User: The target is a DUF6129 domain-containing protein from Gammaproteobacteria.

Target sequence: MIAQEELEQVASHVTTHGLSEQVITELKSKFPGKHFTWCMEDDIHTGKPVYQAEAFSIYVVNSKEHCSVLTNDLDSASGYVLAETVVD

Starting binder: NLLKELFKQFEKHLVKYREIKVELKRLAKREAKKGEKKSKKVLELEKQLKEQEGYVYYYQQQIIDILKKKGVPNYPSNFTLFAQYMEDYLESN

Predicted starting complex, target first:
């Protein structure tokens, strides 16, 4: 379960600090019990982001029942995928 | 614990893969914007990217072999989703 205000805090943090393994570690510390994965936008071919910015997109993942699938349902989501876009 | 050690290696190479991919895309985009041919640096980064992808795949397959023996289904093939799957799996088991 991901609250809308948590999503907004994650988005704000990434907007301020960018994406890096350090930022992923910080997010894992701030939101224990949630999974965070960083990738490039072209590593995700399906699904729709729950948050879209110029430099990154946020997708959410449901990992129940030995499965990891992209979802748009925050109530069932257990993790984040933070997808970076290279900007000019 | 073998599975945790394999996942540490998978993550280590996935981190390198992502870092190289970001650097490659930034540099290749600058060169394309200026109308330049691929530099030696871009070619080197492409080689390094393929190498890290190979390591990520290798460790993913080693993990999958163990999961199959345990009868664990539905692990994804996508590296990013697999990382999330394994984090959840190791916390639950």
């Amino acid at each position: 379960m991901i609250a809308q205000e948590e999503l907004e805090q994650v988005a704000s943090h990434v907007t301020t600090h960018g994406l890096s393994e350090q930022v992923i570690t910080e997010l894992k510390s701030k939101f224990p019990g949630k999974h965070f994965t960083w990738c490039m936008e072209d590593d995700i071919h399906t699904g729709k982001p729950v948050y879209q910015a110029e430099a990154f997109s946020i997708y959410v993942v449901n990992s129940k029942e030995h499965c990891s699938v992209l979802t748009n349902d925050l109530d069932s989501a257990s993790g984040y995928v933070l997808a970076e876009t290279v900007v000019d | 614990n073998l599975l945790k050690e394999l996942f540490k290696q998978f993550e280590k190479h996935l981190v390198k893969y992502r870092e190289i991919k970001v650097e490659l895309k930034r540099l290749a985009k600058r060169e394309a914007k200026k109308g330049e041919k691929k530099s030696k640096k871009v070619l080197e980064l492409e080689k390094q990217l393929k190498e890290q992808e190979g390591y990520v795949y290798y460790y993913q397959q080693q993990i999958i072999d163990i999961l199959k023996k345990k009868g664990v289904p539905n692990y994804p093939s996508n590296f990013t989703l697999f990382a999330q799957y394994m984090e959840d799996y190791l916390e639950s088991n």

Reply: Every structure and binding effect discussed here is computed, not measured.

User: What do E87->D and D88->A do in the binder's third helix?

Reply: Predicted affinity is higher, and this variant becomes the reference. The shorter D87 stays against target H35 but gives up its hydrogen bond there and a salt bridge to target K28. A88 only grazes target H35 and S63, while binder E91 now hydrogen-bonds to H35. Neither mutation can be credited alone.

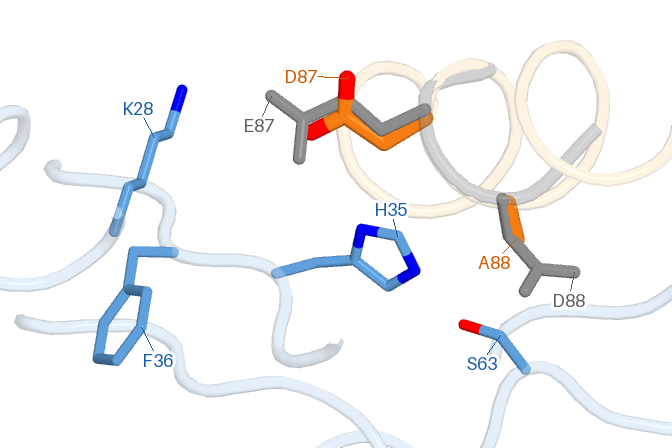
E87->D and D88->A near target K28, H35 and S63, with old side chains gray, new ones orange and target residues blue. Each close-up shows one of several predicted models, with close polar atoms joined by dashes; only those that persist from model to model count as bonds in the text.

User: What about R26->Y in the first helix, with N74->S in a loop?

Reply: The predicted effect is strongly negative. Y26 rests on target V86 but cannot keep arginine's salt bridge to target E84. S74 trades contact with target C67 for a hydrogen bond to the H66 backbone. Either loss could matter.

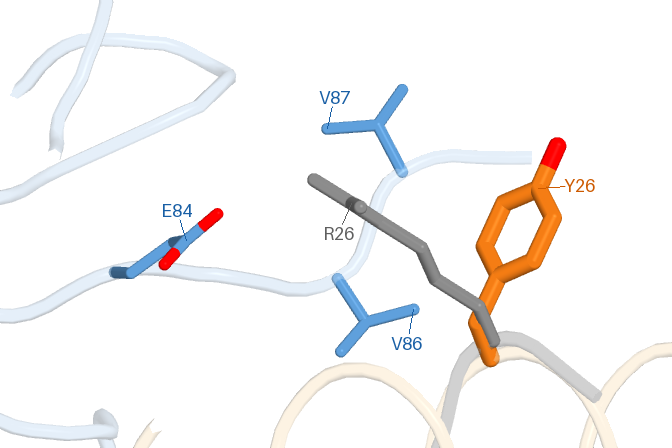
R26->Y beside target E84, V86 and V87.

User: And Q84->F in the third helix?

Reply: It is expected to hurt. Glutamine hydrogen-bonds to target T37 and the Y80 backbone. Phenylalanine lies against target H35, V61, G79 and Y80, but makes neither bond and leaves T37. Its rigid ring may fit these strands poorly.

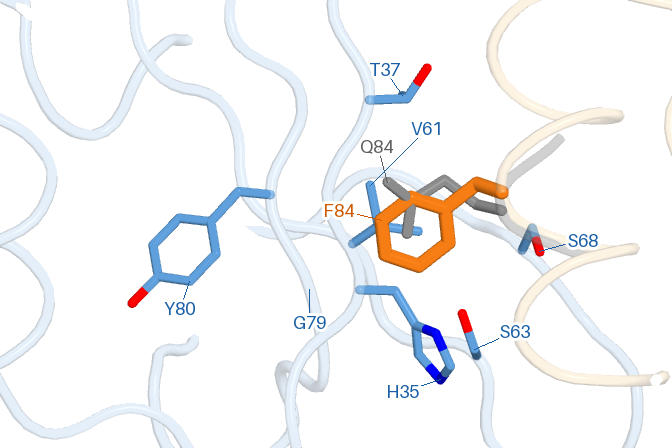
Q84->F among target H35, T37, V61, G79 and Y80.

User: How does D87->K fare?

Reply: Predicted affinity is lower. Lysine keeps the contact with target H35 and reaches further, hydrogen-bonding to target T37 and the F36 backbone, while binder Y85 loses its backbone bond to target S68. The contacts do not clearly explain the decline.

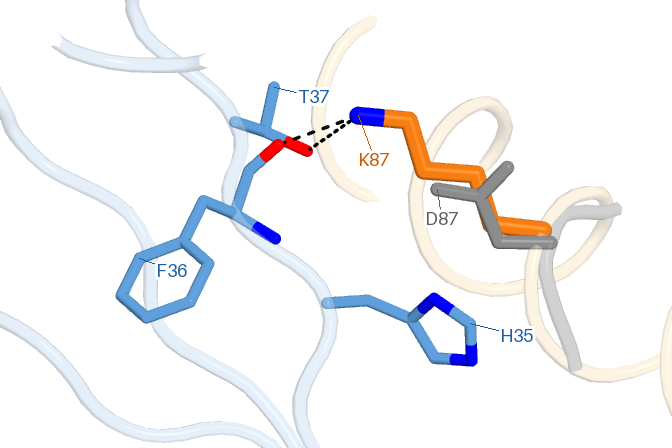
D87->K beside target H35, F36 and T37.

User: What happens with K8->S and Q84->I?

Reply: This variant is expected to be a stronger binder and is the new reference. Position 8, in the first helix, has no lasting target contact either way. I84 gives up glutamine's hydrogen bonds but nestles against target H35, F36, T37, V61 and G79. A branched hydrophobic side chain plausibly suits this patch, though its contribution is not isolated.

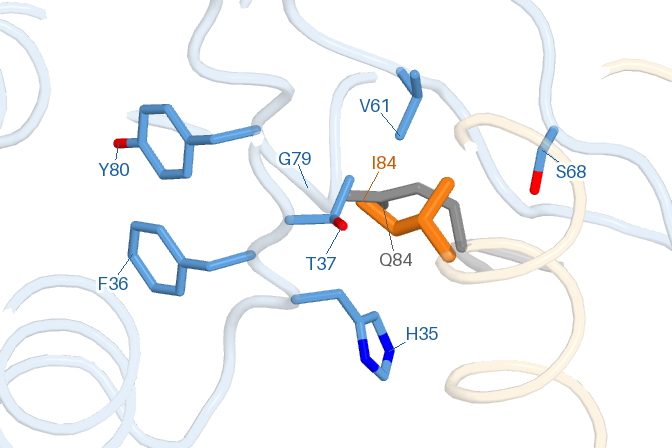
Q84->I among target H35, F36, T37, V61 and G79.

User: And K29->R in the first helix?

Reply: Predicted affinity is essentially unchanged, so K29 stays. Arginine loses a hydrogen bond to the target V86 backbone but preserves the V86 contact and the salt bridge to target D88. Either positive side chain seems to serve.

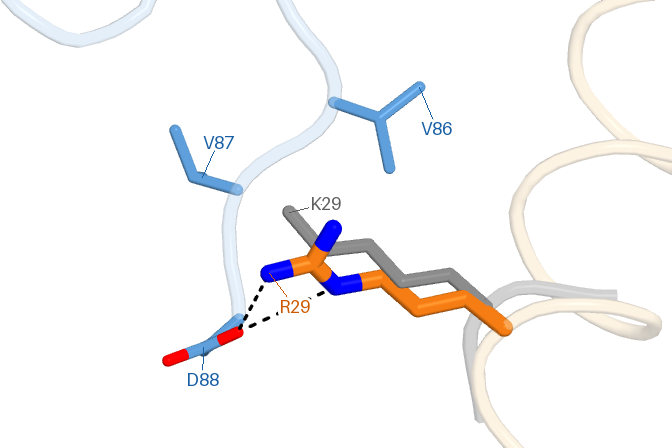
K29->R near target V86, V87 and D88.

User: What does E19->M with I84->V do?

Reply: The pair is expected to hurt considerably. Binder position 19 stays clear of the target. V84 retains target T37 and V61 but no longer reaches H35, F36 or G79. Valine may underfill the site, although E19->M could contribute.

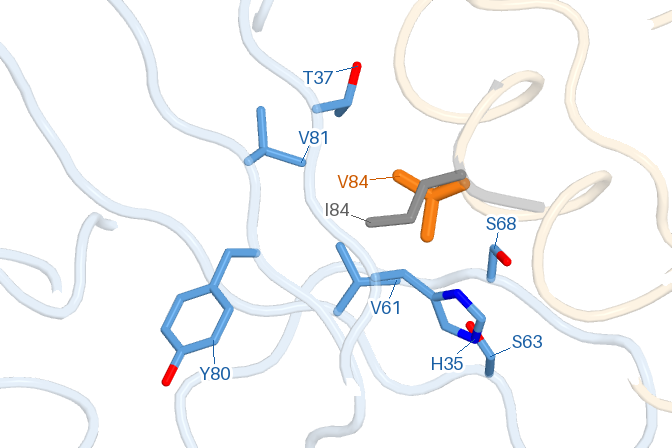
I84->V near target H35, T37 and V61.

User: How about the loop mutation P73->N with Y85->I in the third helix?

Reply: The predicted effect is strongly negative. In the reference, P73 just brushes target H66, while Y85 lies along target H66, C67 and S68. The variant cannot be placed reliably on the target, so its contacts are unknown. Losing the aromatic ring or proline's stiffness could be responsible.

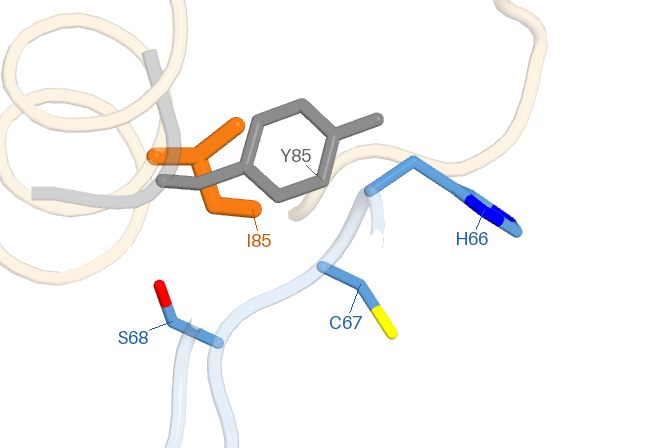
Y85->I near target H66, C67 and S68.

User: And Y57->R in the second helix?

Reply: It is expected to help, and it joins the reference. Neither residue makes a persistent target contact. Elsewhere, binder Y17 gains contact with target D43 while some other interactions fade, so the contacts offer no clear explanation.

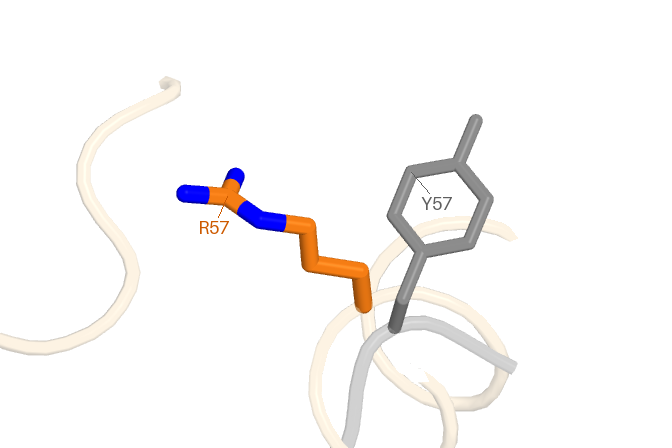
Y57->R, with no target residue close enough to draw.

User: What does V22->K do in the first helix?

Reply: Predicted affinity is higher, and the reference takes on K22. Like valine, lysine lies against target W38 and M40, but it adds a salt bridge to target E84 and a hydrogen bond to the target L19 backbone. Binder R26 loses its own bridge to E84. Lysine probably suits this spot because its hydrocarbon stem covers the nonpolar residues while its charged tip finds polar partners.

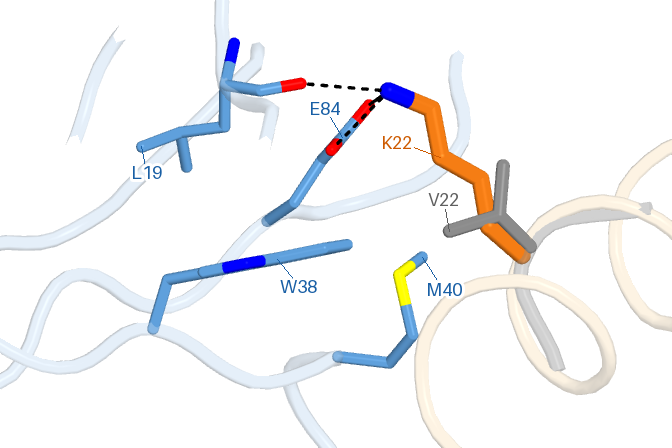
V22->K among target L19, W38, M40 and E84.

User: What about N78->D in the loop with L81->N in the third helix?

Reply: A much weaker binder is expected. In the reference, N78 hydrogen-bonds to the target D43 backbone and L81 touches target L70. The variant's placement is too uncertain to read contacts from. An acid near target D43, or a polar group replacing leucine, could each be unfavorable.

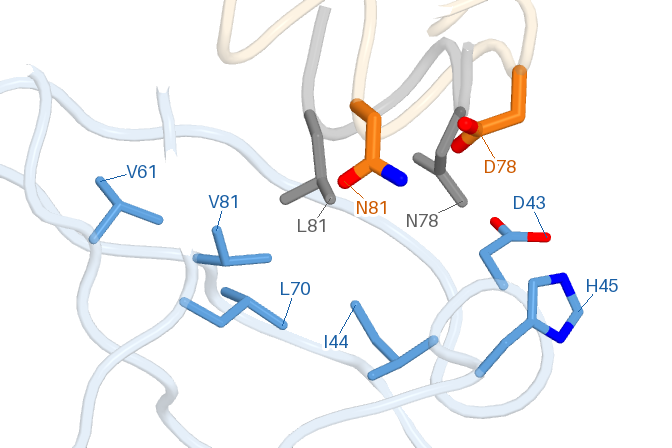
N78->D and L81->N near target D43, I44, V61 and L70.

User: And K29->F with L81->W?

Reply: Predicted affinity is far lower. F29 loses the hydrogen bond to target V86 and the salt bridge to target D88, which it now only skims. W81 touches target S68 as well as L70, but the binder sits differently, and its Y17 and R18 lose their links to target D43 and E21, respectively. Tryptophan's bulk or the missing charge may be to blame.

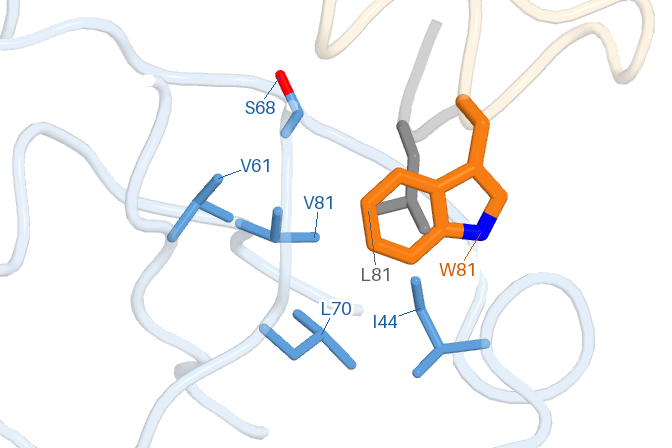
L81->W near target V61, S68 and L70.

User: What do Y17->W and R18->M do in the first helix?

Reply: They are expected to hurt badly. W17 still touches target D43 but lacks tyrosine's hydrogen bond. M18 spreads over target W38, C39 and M40 but forfeits the salt bridge to target E21. The added nonpolar contact apparently does not compensate, though the two effects cannot be separated.

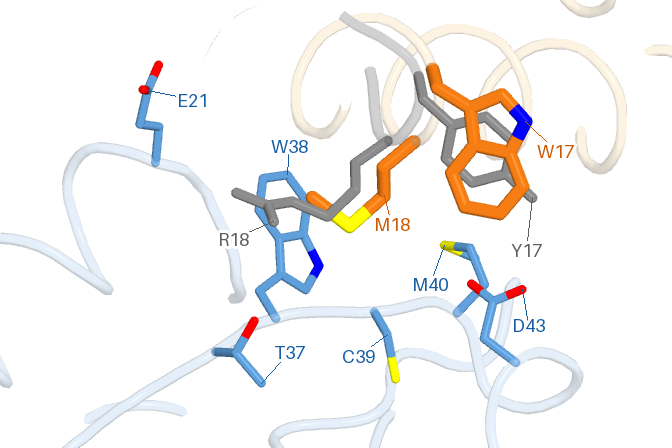
Y17->W and R18->M near target E21, W38, M40 and D43.

User: And K33->H, further along that helix?

Reply: The predicted effect is neutral, and the reference keeps K33. Histidine gives up the salt bridge to target D88 and hardly reaches it, while binder D87 gains a bridge to target K28. The link from position 33 appears dispensable.

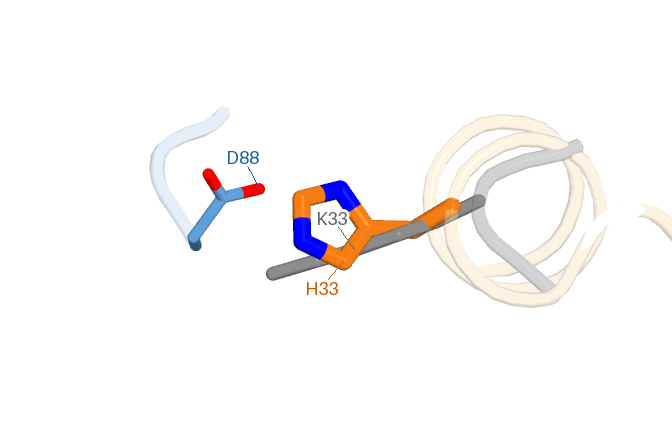
K33->H near target D88.

User: What does Y17->M do?

Reply: Predicted affinity is much lower. Tyrosine both leans on target D43 and hydrogen-bonds to it, whereas methionine holds no stable contact. Binder K21 and K22 also lose contact with target D43 and W38, respectively, suggesting that tyrosine helps seat this helix.

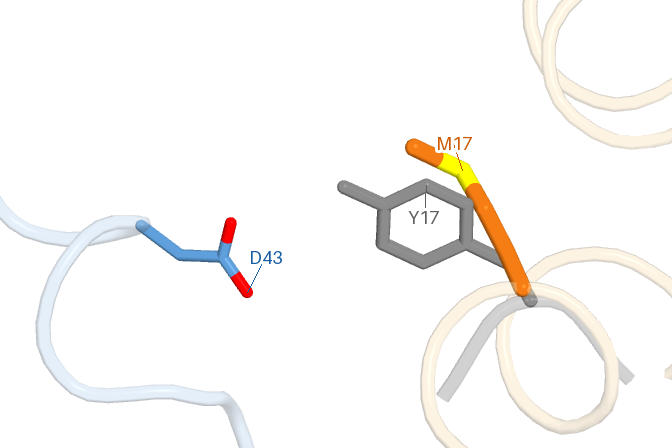
Y17->M near target D43.

User: And Y17->M combined with I84->M?

Reply: This variant is expected to be a weaker binder than the reference. M17 again loses target D43, while M84 touches the same target residues as isoleucine: H35, F36, V61, G79 and Y80. The drop is smaller than with Y17->M alone, so M84 may partly offset it.

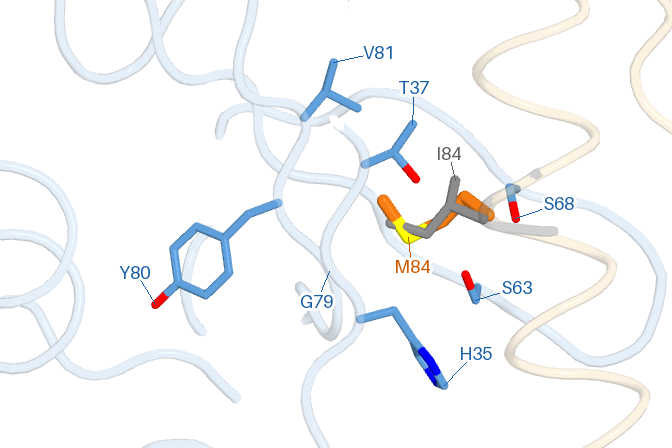
I84->M near target H35, T37, G79 and Y80.

User: Which design is best overall, and what does this target want?

Reply: The best carries K8->S, V22->K, Y57->R, Q84->I, E87->D and D88->A. Its predicted affinity is far higher than the start's, and its interface is modelled with confidence.

Final binder: NLLKELFSQFEKHLVKYREIKKELKRLAKREAKKGEKKSKKVLELEKQLKEQEGYVRYYQQQIIDILKKKGVPNYPSNFTLFAIYMDAYLESN

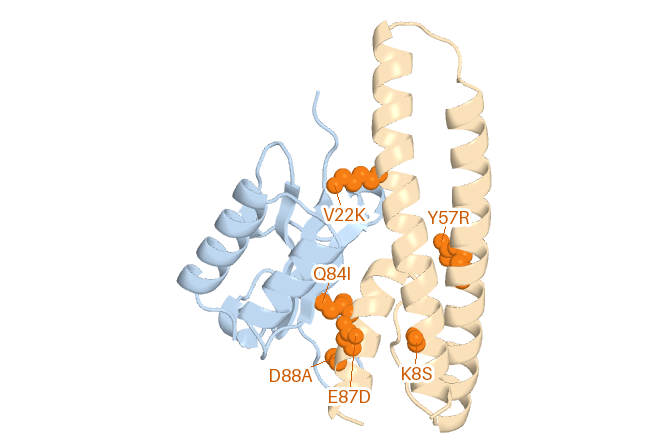
The whole final complex, with the target pale blue, the binder pale orange and side chains that differ from the start as orange spheres.

The predictions favor a positively charged first helix facing the target's acids: binder R18 at target E21, K21 and K25 around target E41 to D43, K22 at target E84, and lysine or arginine at 29 for target D88. Tyrosine is favored at binder position 17, hydrogen-bonding to target D43.

On the third helix, they favor a medium-sized aliphatic residue at 84, isoleucine or perhaps methionine, against target H35, F36 and V61, with the short D87 and A88 nearby. Binder N78, L81 and Y85 seem worth keeping for target D43, L70 and H66 to C67, respectively, although they were changed only in pairs.

They disfavor methionine at binder position 17, phenylalanine at 84 and lysine at 87. Paired mutations also caution against valine at 84, polar or bulky residues at 81, and removing the positive charge at 18, 26 or 29.